Target, a bacterial DUF4404 family protein: MTQESLRELLARVHERLRDARSIDPQSRDMLVTLMGDIERALGGAAPRREESHAPRLEELAVQFEAEHPTLARALRQLMDALAKAGI

Starting binder, a 90-residue minibinder: SRRIARVLERFIEEFLERAEERLRRRGYGSGERARELRDVGDLILIIATYALLRKLRRLEEEGEDSDEAVEEAYDRVLSIALSVFDSVLS

A model of the two together, with the target as the first chain:
């Protein structure tokens, strides 16, 4: 039921992002794109093209800082740790 | 590939299970704070899953996708994601 659980996860995240006034539309669209890439990969599809969203994730952390400091900290910690691990 | 799909599926299930266990251990239930922390966990999961997907694709592309390399990437990303979630909870 992972695909069903992923859809529930995506629905929750979309609802939160829609209600967050501090998130710019491009950052929201980038997260939706990431979720779409994950969904296609879960179905076994080959990537349609190479995509990198690392610069946009940094901008998202900046946007979260004012109203969602816990999210901003978590996002920065995650990106930093992944980069240091070579991921 | 079907291998990448199975690895991602396992990762998502394991993270969600481990995140809920952490919430329960800390006494979080179904209130507003618990819901907020689950939302943070969901964001961590999405980003970590995407990072793992990209790493696995790079390993495949470079011909370095041994079972050992895939498992190492899985464990490392999972450990990082859970460590970040633990930091949020503390």
């Amino acid at each position: 039921m992972t695909q069903e659980s992923l859809r529930e996860l995506l629905a929750r995240v979309h609802e939160r992002l829609r209600d967050a006034r501090s998130i710019d539309p491009q950052s929201r669209d980038m997260l939706v794109t990431l979720m779409g890439d994950i969904e296609r990969a879960l179905g076994g599809a080959a990537p349609r093209r190479e995509e990198s969203h690392a610069p946009r994730l940094e901008e998202l952390a900046v946007q979260f800082e004012a109203e969602h400091p816990t999210l901003a900290r978590a996002l920065r910690q995650l990106m930093d740790a992944l980069a240091k691990a070579g991921i | 590939s079907r291998r990448i799909a199975r690895v991602l599926e396992r990762f998502i299930e394991e993270f969600l299970e481990r995140a809920e266990e952490r919430l329960r251990r800390r006494g979080y239930g179904s209130g507003e704070r618990a819901r907020e922390l689950r939302d943070v966990g969901d964001l961590i999961l999405i980003i970590a899953t995407y990072a793992l997907l990209r790493k696995l694709r790079r390993l495949e592309e470079e011909g370095e996708d041994s079972d050992e390399a895939v498992e190492e990437a899985y464990d490392r990303v999972l450990s990082i994601a859970l460590s970040v979630f633990d930091s949020v909870l503390s």

The site is a largely helical, hydrophobic surface. Binder helix 2 lies across target Leu9, Val13, Leu31, Met35 and Ile38, with acidic side chains meeting target Arg12 and Arg16. Helix 3 covers target Ala74 to Ile87, and helix 1 touches target Thr2 and Leu42. All structures and binding outcomes here are computer predictions, with nothing measured. Mutations are in the binder, and each variant is compared with the parent sequence, the best design up to that point.

Leu53Ile with Ile80Val is disfavored by the calculation. Ile53 keeps target Ala41 and adds Ile38, which binder Tyr50 loses. Val80 still meets target Ala81 and Leu82, but with one carbon fewer it may fill that space less well.

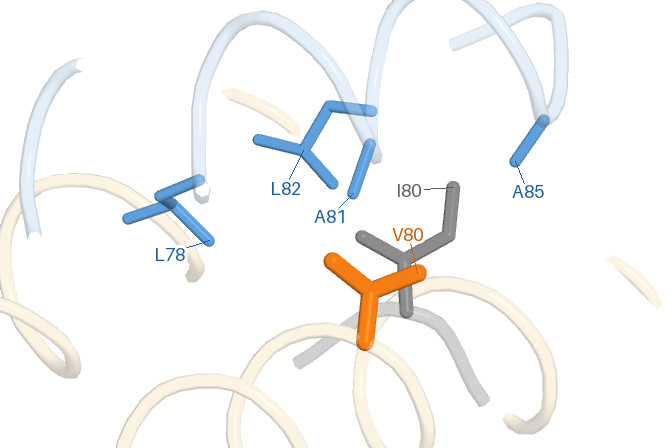
Ile80Val beside target Ala81 and Leu82, with the old side chain gray, the new one orange and target residues blue. In every panel, a dashed line is a polar contact in that particular model; the text follows the consensus of the predictions, so the two can differ.

The calculation favors Glu20Asp, Ile46Leu and Ala48Ser together, and this variant becomes the parent sequence. Position 20 has no stable contact before or after, and position 48 only grazes target Leu78. Leu46 keeps target Met35 but gives up Leu9 and Val13, so the contacts do not explain the gain.

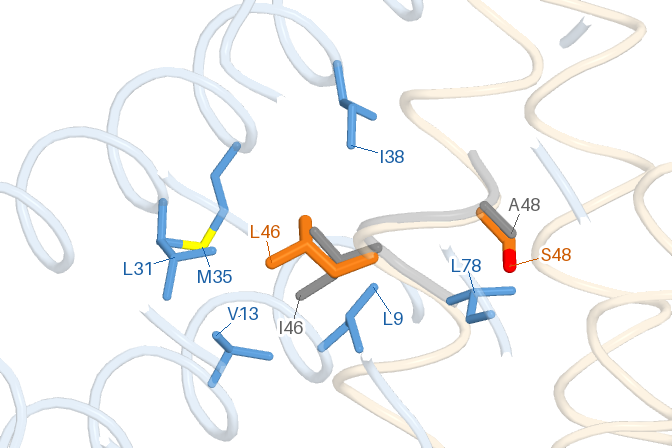
Ile46Leu and Ala48Ser with target Leu9, Val13, Met35 and Leu78.

A variant with Lys55His, Arg76Val and Val84Phe is strongly disfavored. His55 gains a hydrogen bond to the target Gly86 backbone, but Val76 lacks arginine's reach over target Ala85 and Ile87. Phe84 trades target Ala74 for Ala81, and the binder shifts, perhaps because the ring is too bulky here.

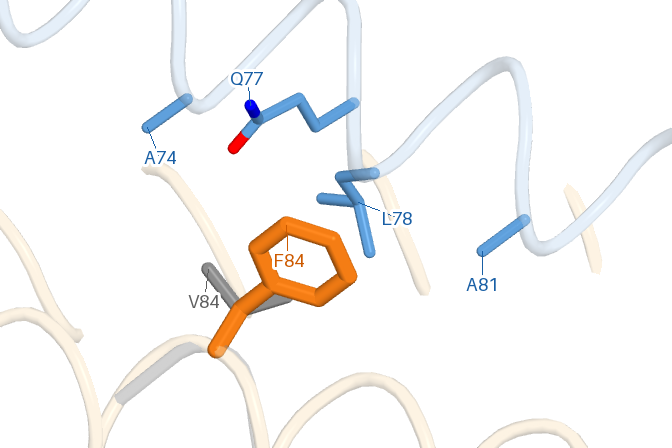
Val84Phe near target Ala74, Gln77, Leu78 and Ala81, with the old binder overlaid on the new pose.

Combining Leu8Glu, Asp42Lys and Leu46Ala makes predicted binding much weaker. None of the new side chains holds a contact, and the binder moves. Lys42 forfeits the salt bridge to target Arg12, and Ala46 no longer reaches target Met35. Charge reversal and lost hydrophobic bulk are both plausible causes.

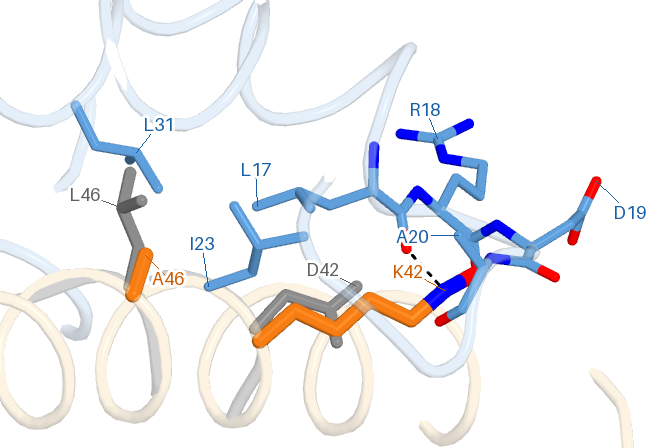
Asp42Lys and Leu46Ala with target Leu17, Ile23 and Leu31, the old binder overlaid on the new pose.

Glu9Val, Asp42Arg and Ile44Tyr are heavily disfavored as a set. Val9 moves from target Thr2 to Leu6, and Tyr44 gains packing on target Ala74 and Leu78 and a hydrogen bond to the Ala74 backbone. Arg42, however, replaces a salt bridge with a positive charge beside target Arg16, and repulsion may outweigh those gains.

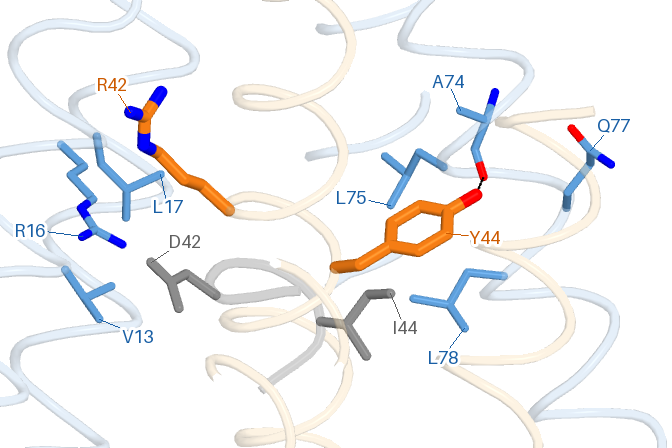
Asp42Arg and Ile44Tyr with target Arg16, Ala74 and Leu78.

With Thr49Ile and Arg57Gln, the calculation disfavors the variant. Ile49 rests on target Ile38 just as threonine does. The shorter Gln57 leaves target Pro47 and only brushes Ala41 and Ala46, which may account for the cost.

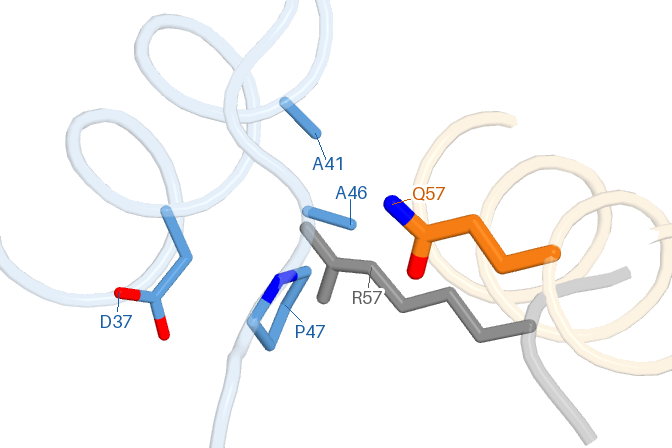
Arg57Gln near target Ala41, Ala46 and Pro47.

Ala5Val, Leu16Met and Leu46Ile together are disfavored. All add packing: Val5 on target Gln3, Met16 on target Val13, and Ile46 on target Val13 and Leu34. Binder Asp39, though, loses its salt bridge to target Arg16, and binder Arg38 comes near that same positive charge, possibly cancelling the benefit.

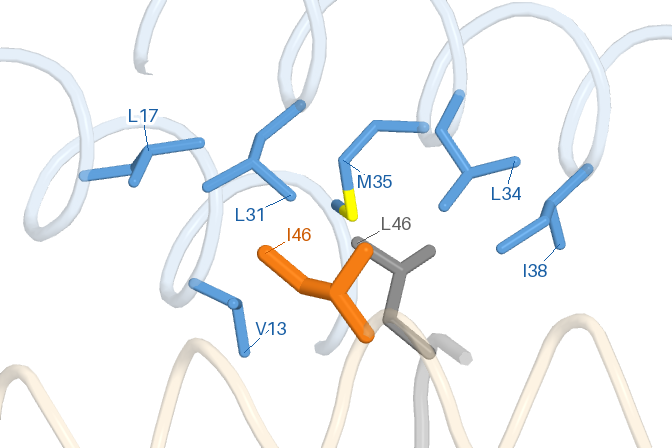
Leu46Ile among target Val13, Leu34 and Met35.

The combination of Ala5Val, Leu8Met, Ile12Met and Asp39Asn is disfavored by the calculation. Met12 swings from target Leu42 to Leu6, Leu9 and Leu10, while Val5 and Met8 make only glancing contact. Neutral Asn39 cannot keep the salt bridge to target Arg16, and binder Asp42 loses its own to target Arg12. Weaker charge pairing is a possible cause.

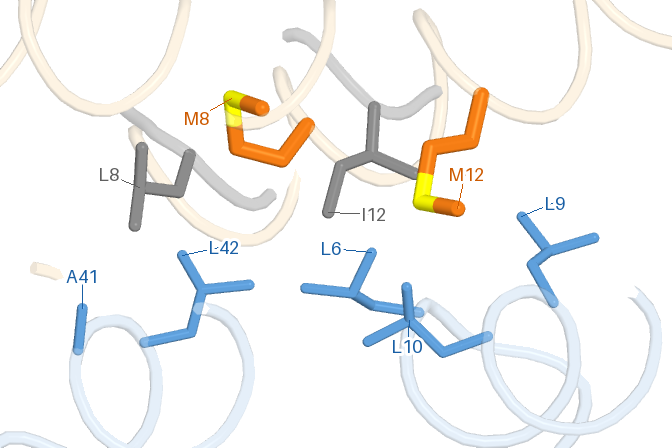
Ile12Met and Leu8Met near target Leu6, Leu9, Leu10 and Leu42.

Leu16Met, Asp42Thr, Leu46Ile and Asp75Arg are favored together, and all pass into the parent sequence. Thr42 gives up the salt bridge to target Arg12 and lies against target Arg16 and Leu17, and Met16 also meets that arginine. Ile46 extends from target Met35 to Val13, Leu17, Leu31 and Leu34, while position 75 stays out of contact. Met16 and Ile46 were disfavored alongside Val5, so their value seems to depend on context, perhaps on a small, neutral residue at 42 letting helix 2 settle.

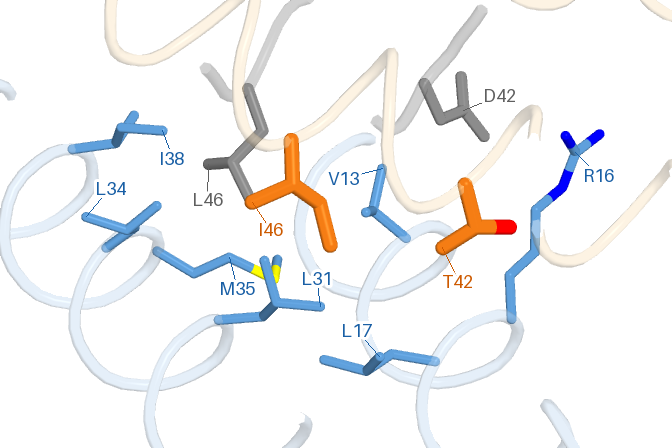
Leu46Ile and Asp42Thr with target Val13, Arg16, Leu17, Leu31, Leu34 and Met35.

The calculation strongly disfavors Ile12Val with Leu43Ile and Ile80Val. Val12 keeps target Leu9 but loses Leu10, and Val80 has the same partners as before. Ile43 adds target Ile23 to Leu31, Phe64 and Leu71. Contacts change little for so large a drop, but two shortened side chains and a differently branched one may loosen the fit.

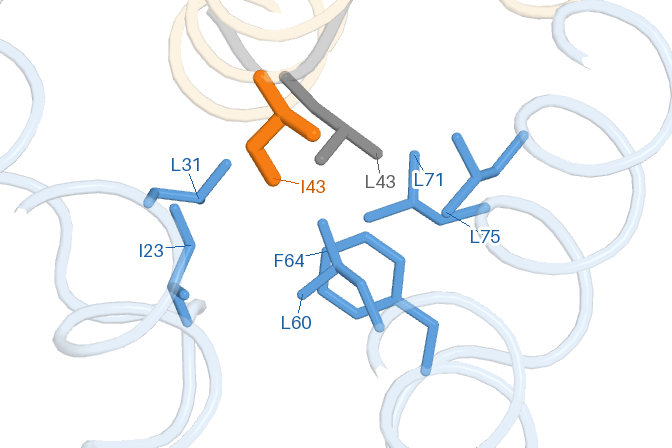
Leu43Ile among target Ile23, Leu31, Phe64 and Leu71.

Introducing Arg54His, Arg57Glu, Arg76Tyr and Val88Leu sharply lowers predicted binding. His54 and Glu57 make no lasting contact, so packing on target Pro47 is lost. Tyr76 still touches target Ala85 but loses arginine's hydrogen bond to its backbone, along with target Ile87. Leu88 moves from target Ala74 to Thr70. The arginines may matter for their reach to the edges of the site.

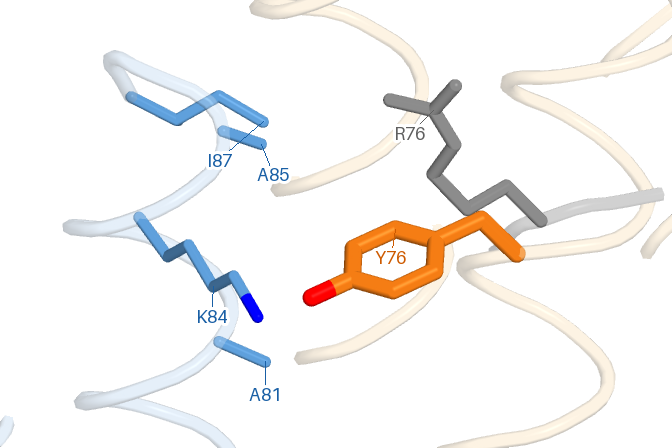
Arg76Tyr beside target Ala85 and Ile87.

The pair Glu36Ile and Arg76Leu is disfavored. Position 36 goes from faint contact to none. Leu76 only skims target Ala85 and Ile87, and its side chain cannot donate a hydrogen bond. As with valine and tyrosine, the result suggests that arginine's length and polar tip suit this position.

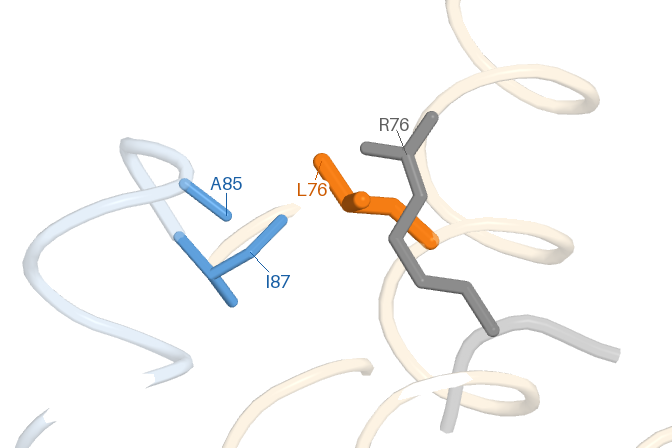
Arg76Leu beside target Ala85 and Ile87.

For Arg6Glu with Thr49Glu, the calculation is unfavorable. Both positions keep their partners, target Thr2 and Ile38 respectively, so the contacts offer no clear reason. Placing a carboxylate against hydrophobic Ile38 may carry a cost in lost hydration.

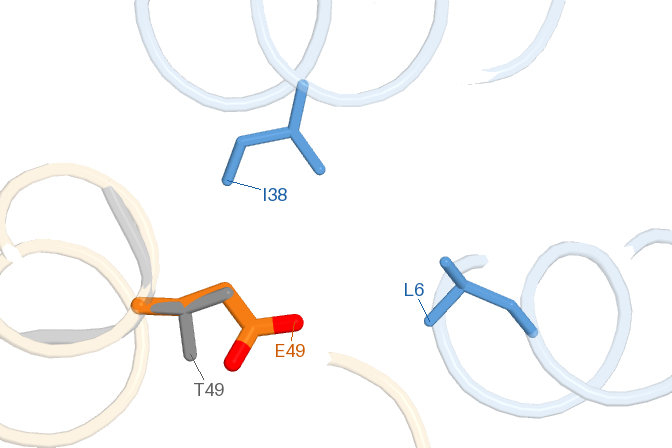
Thr49Glu with target Leu6 and Ile38.

Glu9Ala plus Arg35Glu is favored by the calculation and is carried into the parent sequence. Ala9 keeps target Leu6 while giving up Leu9 and a hydrogen bond to Ser5. At 35, an arginine lying against target Arg21 becomes a glutamate that forms a salt bridge with it. Turning like charges into a pair is the likelier explanation, though neither mutation is tested alone.

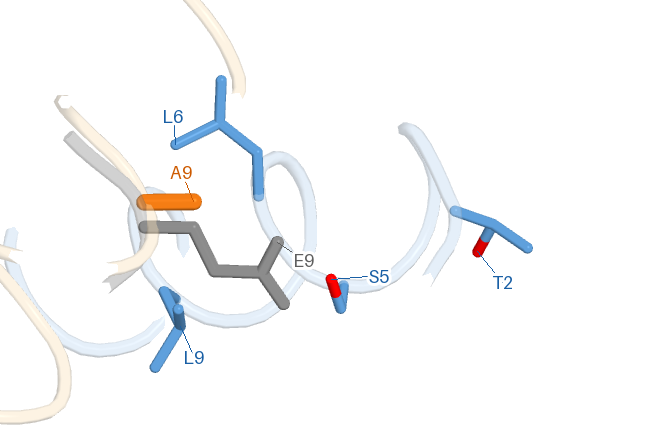
Glu9Ala near target Ser5, Leu6 and Leu9.

Asp20Gln, Ile44Phe and Ile46Met are jointly disfavored. In the parent sequence Asp20 now forms a salt bridge with target Arg16, which neutral Gln20 cannot. Phe44 adds target Ala74 to Leu78, but Met46 retains only target Leu31 and Met35, losing Val13, Leu17 and Leu34. The losses at 20 and 46 probably outweigh the ring's extra contact.

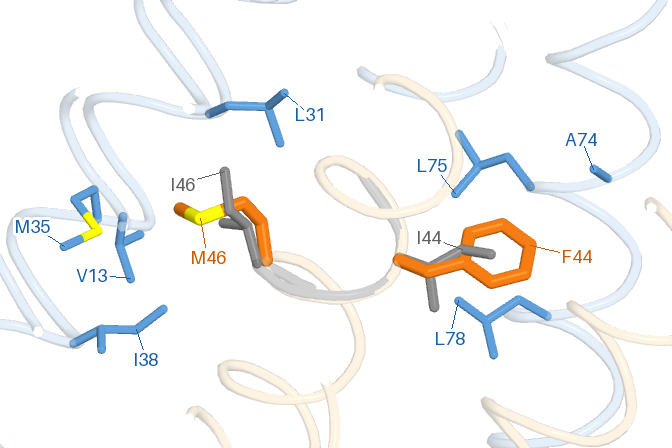
Ile46Met and Ile44Phe with target Val13, Leu31, Met35, Ala74 and Leu78.

Leu45Ile with Ala51Val leaves the calculation essentially indifferent, and the parent sequence is retained. Ile45 meets target Val13 as leucine does, and Val51 adds target Ile87 to Leu82. These conservative changes appear to be tolerated without benefit.

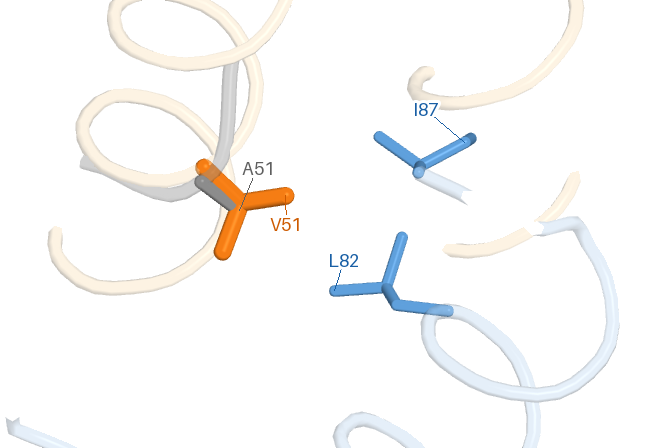
Ala51Val beside target Leu82 and Ile87.

The best design carries Glu9Ala, Leu16Met, Glu20Asp, Arg35Glu, Asp42Thr, Ala48Ser and Asp75Arg, with position 46 back at isoleucine. The calculation favors it strongly over the start and models its interface with confidence.

Final binder: SRRIARVLARFIEEFMERADERLRRRGYGSGERAEELRDVGTLILIISTYALLRKLRRLEEEGEDSDEAVEEAYRRVLSIALSVFDSVLS

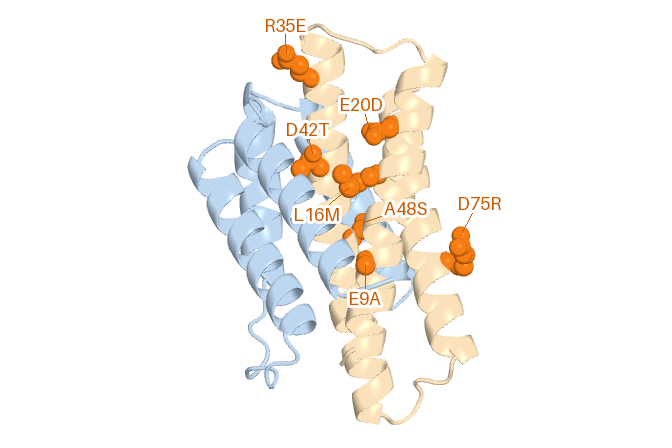
The final complex, with the target pale blue, the binder pale orange and side chains that differ from the start as orange spheres.

The predictions favor a binder whose helix 2 lays aliphatic side chains into the target's hydrophobic surface: Leu43 on target Leu31, Phe64 and Leu71, Ile46 between target Val13 and Met35, and Ile47 on target Leu57 and Leu78. Binder Tyr50 covers target Leu34 and Ile38. Binder Ile12 on target Leu9 and Leu10, and binder Ile80 and Val84 along target Ala74 to Leu82, flank this core.

Around it, they favor binder Asp20 and Glu35 opposite target Arg16 and Arg21, binder Asp39 hydrogen bonding to the target loop at Arg21 and Ser22, a small neutral threonine at 42, and binder Arg76 reaching the target Ala85 backbone. They disfavor variants with a positive charge at 42, smaller side chains at 12, 46 or 80, aromatic rings at 44 or 84, glutamate at 49, or a replacement for arginine at 57 or 76. Since mutations always come in groups, each preference is an inference.